Client: My target is a bacterial HTH iclR-type domain-containing protein: MDLFSGNISHMIFKASINPDLGKISLSKGMLGVLSALNGSRDVASVSRVLKIPMTDLRPILRKLHKHELIVTSVKAGPMLNGDFISLLQTQLADVMGPIANMLIKDAMKRMAVSPTSVPVNRATELIDLISLKIPIDDKKRAFRESMLNRAAT

The starting design is an 89-residue minibinder: SDLLKRLKLVYVVPADDIDPLIVELDDDPNDPRVHIIPRPDGGVTIGLRKPGSPYWYYYEEPEPEPSAAEFFALLPEIDFDELDYSDLN

This is the structural model for those sequences.
Amino acid sequence: MDLFSGNISHMIFKASINPDLGKISLSKGMLGVLSALNGSRDVASVSRVLKIPMTDLRPILRKLHKHELIVTSVKAGPMLNGDFISLLQTQLADVMGPIANMLIKDAMKRMAVSPTSVPVNRATELIDLISLKIPIDDKKRAFRESMLNRAAT
Amino acid sequence: SDLLKRLKLVYVVPADDIDPLIVELDDDPNDPRVHIIPRPDGGVTIGLRKPGSPYWYYYEEPEPEPSAAEFFALLPEIDFDELDYSDLN
């Protein structure tokens, strides 16, 4: 299971060139993708700007990352604060009981984030991943709606 | 355009004599290629070849040099389809 097996649309990459890189031959198309990865655009934006479908873009990104020509980058932007994370834990524990912390930890591990480093623009992804684990539909819907409402503020 | 005026040709290599350590990332034989060769000082050497040309032409950024990352980010402004490689022979 690699970094590029799931939803990559939200990821931000930037070009990384250092003296320890090997000697590389790129296609013109790969160079175009590499140059669009400026540390500010997410993959969805790269796909739109270059007019490259995700099915073509994903293998290019995989190759560039394998050869250390790109690194993941977190765009400077707001992170979810501790009050949101505490509310998430409390609200999930009210629904799921003592396994709530494990469910949150698993979702964050799947997202490759930590409790202090969840970007605000990924709050919906976090809430949705956790909501999938709630088996009772009425509680799932109520939990999801409550947390999405709080993320919007 | 201003970047192209500033590039320095540093060496030329016959197409059948290129460095065997260069790793090809794309297996499509019809797409033009660019070689990226990192230097110990943090810059890069860029190899260009017109399709069908017997030679690869290698360029470095001029002085004063931007960082390798800044130079690499400027390369897409070069229209590789409109380069006239014959001026470099």

How does it sit?

Consultant: All structures and outcomes here are computed predictions, untested by experiment. Two binder segments flank the target's I24–S27 strand and hydrogen-bond to its backbone: a loop carrying V23 and L25, and strand 2, carrying V34 and I36. The L25 side chain rests against target I24, L26, M30 and H67. From binder helix 2, F72 meets target A15, I17, L31 and L34, while binder D19 forms a salt bridge with target K23.

Client: Taking that as the incumbent, does E24→P/R39→L/G43→R leave binding intact?

Consultant: No, it impairs predicted binding. Binder E24 hydrogen-bonds to target S25, which proline only grazes. Binder position 39 skims target P19 either way, and 43 has no lasting contact. The lost bond is a plausible cause, though the swaps come together.

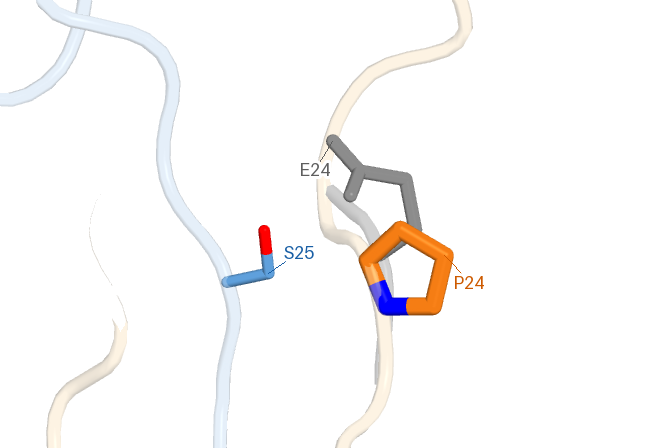
E24→P beside target S25, with the old side chain gray, the new one orange and target residues blue. Here and below, any dashes link polar atoms that lie close in one sampled model; some don't hold up in repeat predictions, and the text doesn't count them.

Client: Is this binder improved by P32→N/V34→A/A69→S?

Consultant: It appears so in the predictions, and this becomes the incumbent. Loop residue N32 keeps the backbone bond to target K28 and now nestles against it. A34 gives up valine's contact with target L31 but stays bonded to target L26, and S69 on helix 2 reaches target A15. No single swap can take the credit.

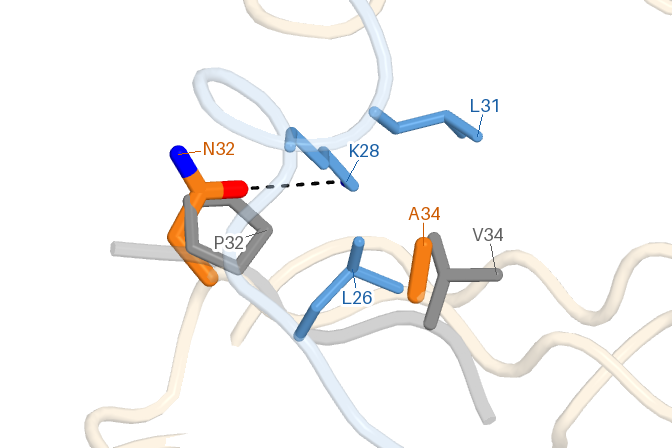
V34→A and P32→N with target L26, K28 and L31.

Client: Does L21→S/E24→P/P76→E improve binding, or is it a liability?

Consultant: Neither; it's predicted to be about neutral, so the incumbent stays. P24 again forfeits the bond to target S25, S21 remains marginal beside target K23, and E76 on helix 2 gains contact with target L31. Gains and losses may cancel.

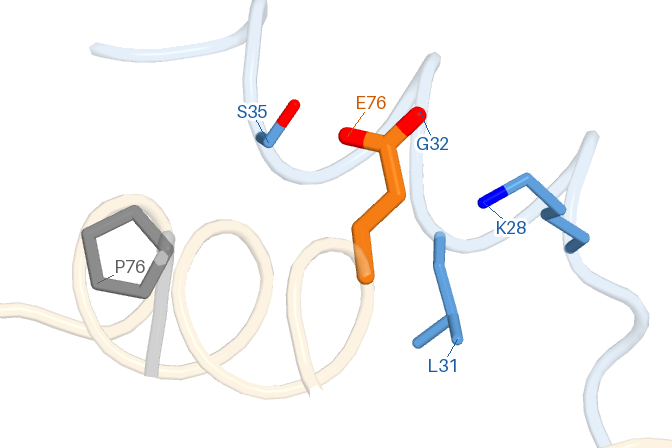
P76→E near target K28, L31, G32 and S35, with the old binder laid onto the new pose.

Client: What verdict would you give V23→L/L25→Y/V44→T?

Consultant: Very unfavourable; predicted binding falls steeply. In the incumbent, V23 bonds to the backbone of target K23 and S25, L25 fills a largely hydrophobic site, and V44 touches target I17. Tyrosine may be too bulky and threonine too polar, but the variant cannot be placed reliably, so its contacts are unknown.

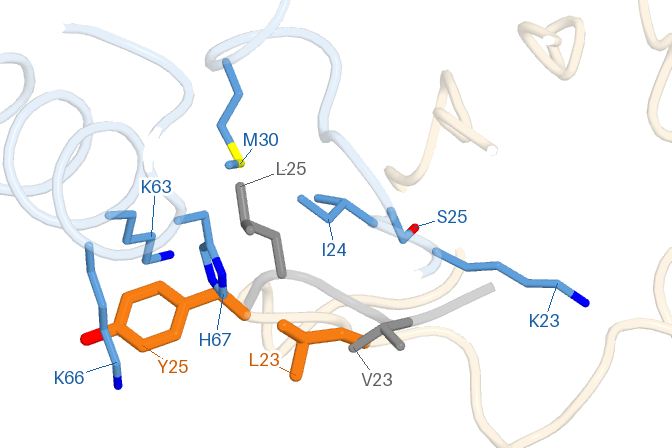
L25→Y and V23→L with target K23, I24, S25, M30 and H67.

Client: In which direction does L21→S alone shift affinity?

Consultant: Downward; modelled affinity drops. Both side chains merely brush target K23, so direct contact explains little. Nearby, binder D19 stops resting against that lysine, suggesting that leucine helps shape the loop.

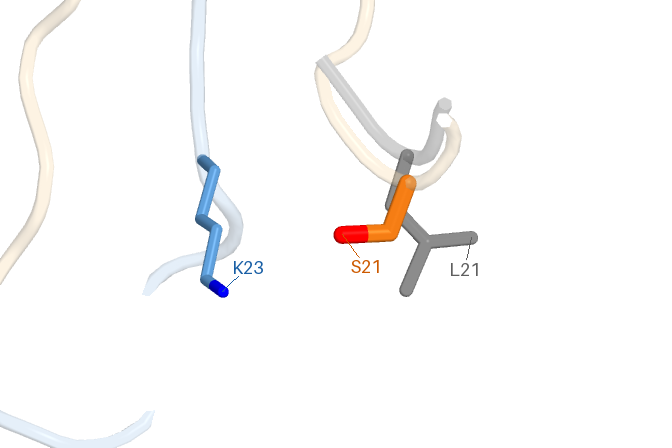
L21→S beside target K23, with the old binder laid onto the new pose.

Client: So if I introduce A34→G, does binding go down?

Consultant: Yes, it is predicted to drop sharply. The backbone bond to target L26 survives, but the binder shifts on the target. Glycine is flexible and a poor strand former, so losing the methyl group may loosen strand 2.

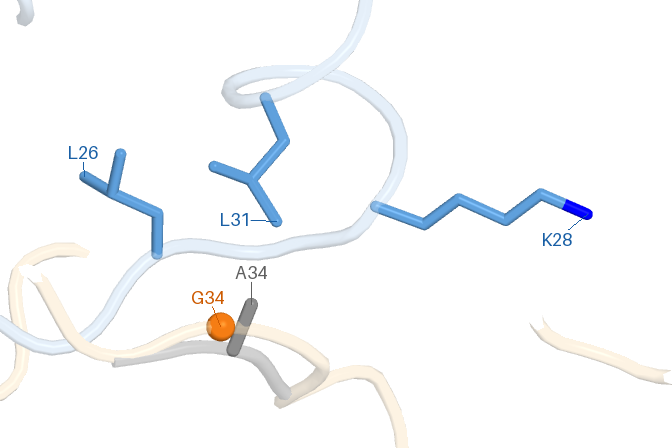
A34→G with target L26, K28 and L31.

Client: Does R33→N leave binding intact?

Consultant: No, computed binding weakens. On strand 2, R33 lies along target L26 and S27 and bonds to the backbone of target S25. Asparagine instead makes a backbone bond with target L26 and touches target K28, while binder E24 and N32 lose their bonds to target S25 and K28. Arginine's reach may help keep this network aligned.

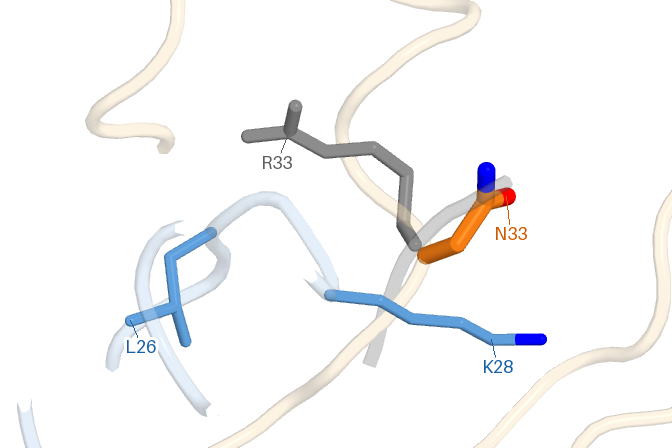
R33→N with target L26 and K28, the old binder overlaid on the new pose.

Client: Is the binder improved by L21→P/L25→M/I36→N?

Consultant: It appears not; predicted binding is far worse, and no trustworthy arrangement emerges. The incumbent's I36 sits among target I17, L26 and L31, an oily setting that probably suits asparagine poorly. Proline could also distort the binder loop, and methionine may fit the L25 site less snugly; this step cannot separate them.

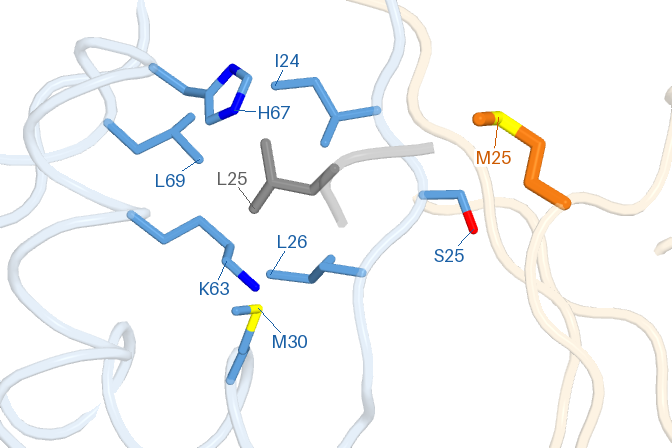
L25→M among target I24, L26, M30, H67 and L69, with the variant laid onto the earlier pose.

Client: Does L25→F/R49→W/F72→Y improve binding, or is it a liability?

Consultant: It's a severe liability in the predictions. The binder docks differently: F25 leaves leucine's site for target K28 and L31, and W49 loses the backbone bond that arginine makes to target K28. Y72 moves off the hydrophobic patch toward target S35, A36 and R41. Its hydroxyl may be hard to bury, though any of the swaps could drive the move.

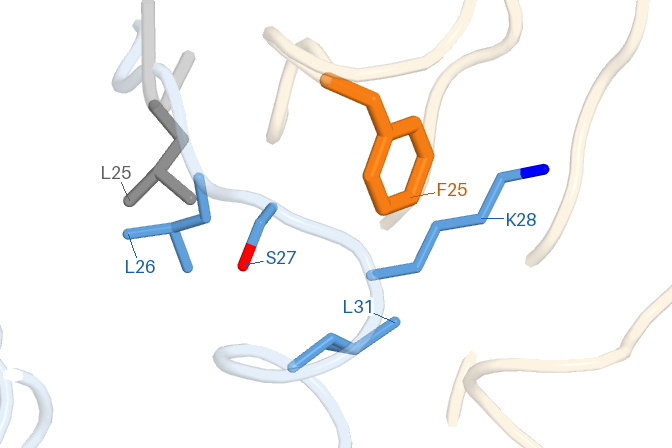
L25→F with target L26, S27, K28 and L31, the old binder overlaid on the new pose.

Client: What is your verdict on L25→F/I36→L/P38→I?

Consultant: Unfavourable; expected binding goes down. F25 stays in leucine's site but misses target M30. L36 keeps the backbone bond to target I24 yet loses isoleucine's packing against target I17, L26 and L31, so side-chain shape may matter as well as hydrophobicity. I38 adds a backbone bond to target G22 and contacts along that loop, apparently without compensating.

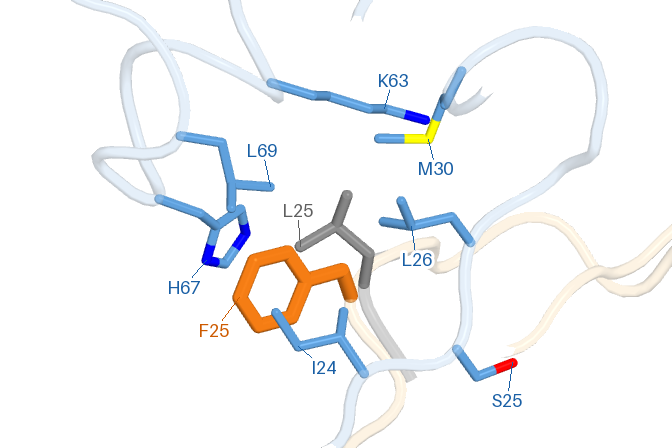
L25→F among target I24, L26, M30, H67 and L69.

Client: Which way does P76→E alone shift affinity?

Consultant: Upward; predicted affinity rises, making this the incumbent. Proline hardly reaches target S35, whereas glutamate lies against target K28 and L31 and bonds to that lysine through its backbone. Binder D28 also engages target S27 and K28. Glutamate's methylenes offer a packing surface, and its charge plausibly suits the lysine. This gain may have offset the other swaps in the earlier neutral step.

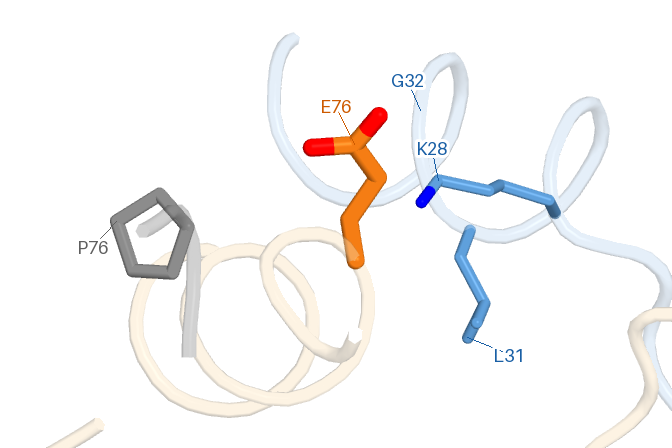
P76→E with target K28, L31 and G32, the old binder overlaid on the new pose.

Client: So if I now introduce L21→S/E24→P/T45→I, does binding go down?

Consultant: Yes, modelled binding drops. P24 again lacks the bond to target S25, and binder D28 lets go of target S27 and K28. S21 only skims target K23, and binder position 45, on strand 3, stays off the interface. Since L21→S is costly by itself, proline cannot be singled out.

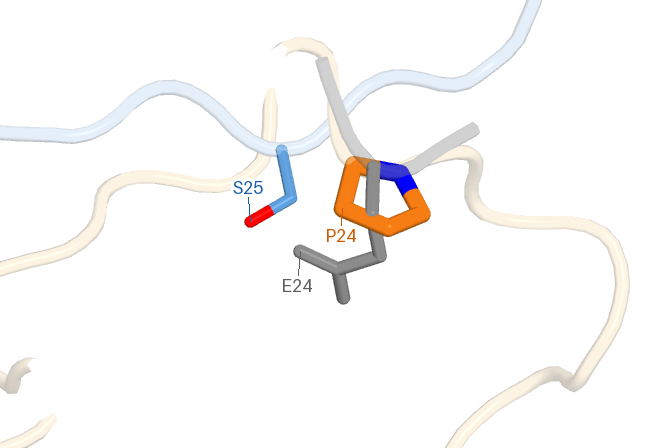
E24→P beside target S25.

Client: Does L25→F/R33→S/F72→M leave binding intact?

Consultant: No, predicted binding is badly impaired. F25 keeps its backbone bonds but no longer presses against target L26 or K63. M72 loses the ring's contacts with target A15, L26 and L31. Binder position 33 makes only glancing contact before and after, so thinner packing at the two hydrophobic sites seems the likelier explanation.

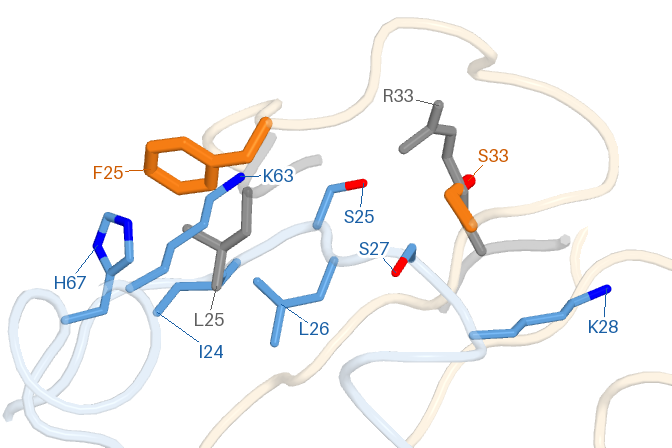
L25→F and R33→S with the target's I24–K28 stretch, K63 and H67.

Client: Is the present incumbent improved by L21→S?

Consultant: It appears not; computed binding worsens again. The faint contact with target K23 is unchanged, but binder D28 disengages from target S27 and K28, and binder E76 no longer leans on that K28. The effect looks indirect, perhaps passed along the loop.

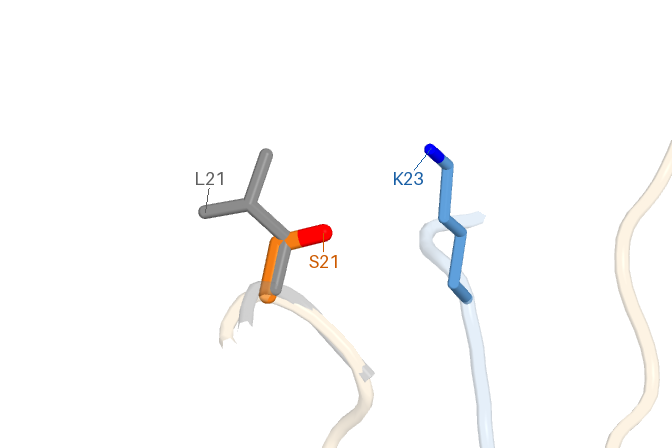
L21→S beside target K23.

Client: Does L21→M/F71→H/L75→I help, or is it a liability?

Consultant: It's a major liability for predicted binding. On helix 2, F71 covers target I17 and L75 meets target L31. The more polar histidine loses the first contact, and isoleucine scarcely maintains the second, while M21 stays peripheral. A weakened hydrophobic helix face is a reasonable inference, with no swap isolated.

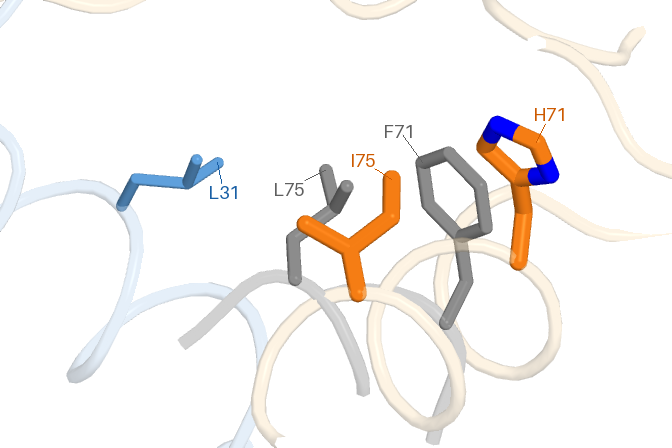
L75→I and F71→H with target L31, the old binder overlaid on the new pose.

Client: What verdict would you give D28→N/R33→I/F72→M?

Consultant: Strongly unfavourable; modelled binding plunges. N28 loses aspartate's hold on target S27 and the backbone of target K28. M72 fails to reach target L26, L31 and S35, again covering less than the broad ring. I33 gains a backbone bond to target L26 and contact with target K28, seemingly too little in return.

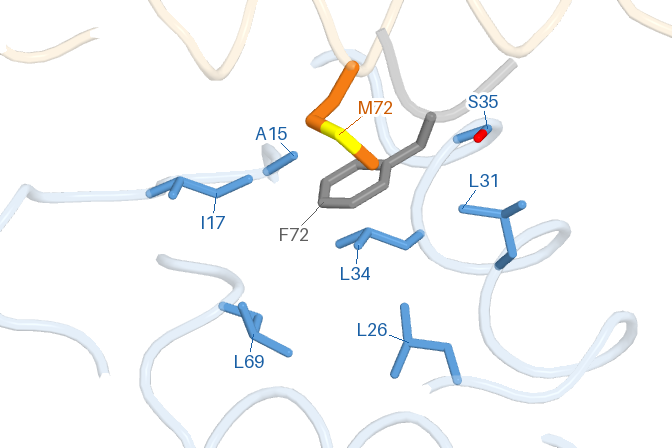
F72→M among target A15, I17, L26, L31, L34 and S35.

Client: Predict the direction in which E76→G shifts affinity.

Consultant: Downward; affinity is expected to drop. Glycine loses the contacts with target K28 and L31, including the backbone bond, and binder D28 disengages too. That supports a role for the glutamate side chain, though glycine may also destabilize helix 2.

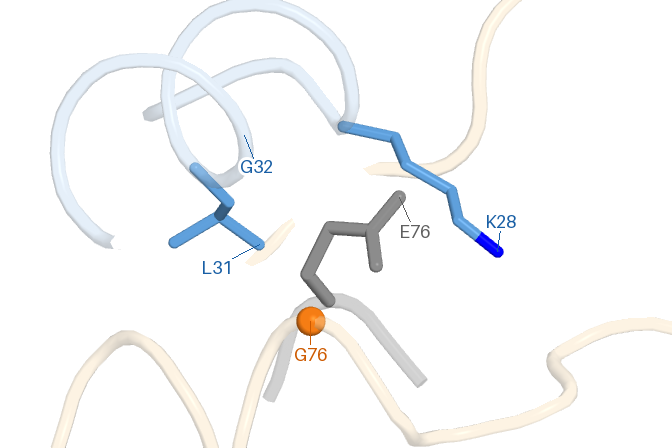
E76→G with target K28, L31 and G32.

Client: Which design comes out best?

Consultant: The one carrying P32→N/V34→A/A69→S/P76→E, predicted to bind far better than the start, with a confidently modelled interface: SDLLKRLKLVYVVPADDIDPLIVELDDDPNDNRAHIIPRPDGGVTIGLRKPGSPYWYYYEEPEPEPSASEFFALLEEIDFDELDYSDLN

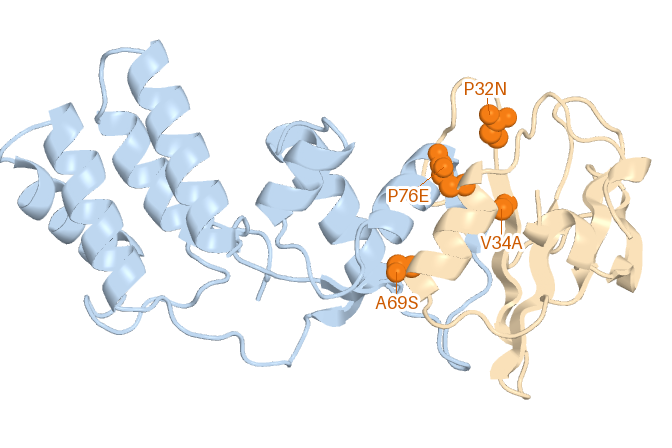
The whole final complex, with the target pale blue, the binder pale orange and side chains that differ from the start as orange spheres.

Client: So what does this target want from a binder?

Consultant: The predictions favor backbone pairing along the target's K23–K28 stretch, supplied by binder V23, L25, N32, A34 and I36, with closely fitted hydrophobic side chains around it. On the binder, that means leucine at 25 against target I24, L26 and H67, isoleucine at 36 against target L26, and phenylalanine at 72, flanked by F71 and L75, over the target patch around I17, L31 and L34. These side-chain preferences are inferred from combined swaps.

Single swaps give firmer guidance, favoring glutamate at binder position 76 beside target K28 and L31, alanine over glycine at 34, arginine over asparagine at 33, and leucine over serine at 21, despite its scant contact. The predictions argue against glycine at 34 or 76 and, more tentatively, against proline at 24, aromatic rings at 25, and smaller or more polar replacements at 36, 71 and 72.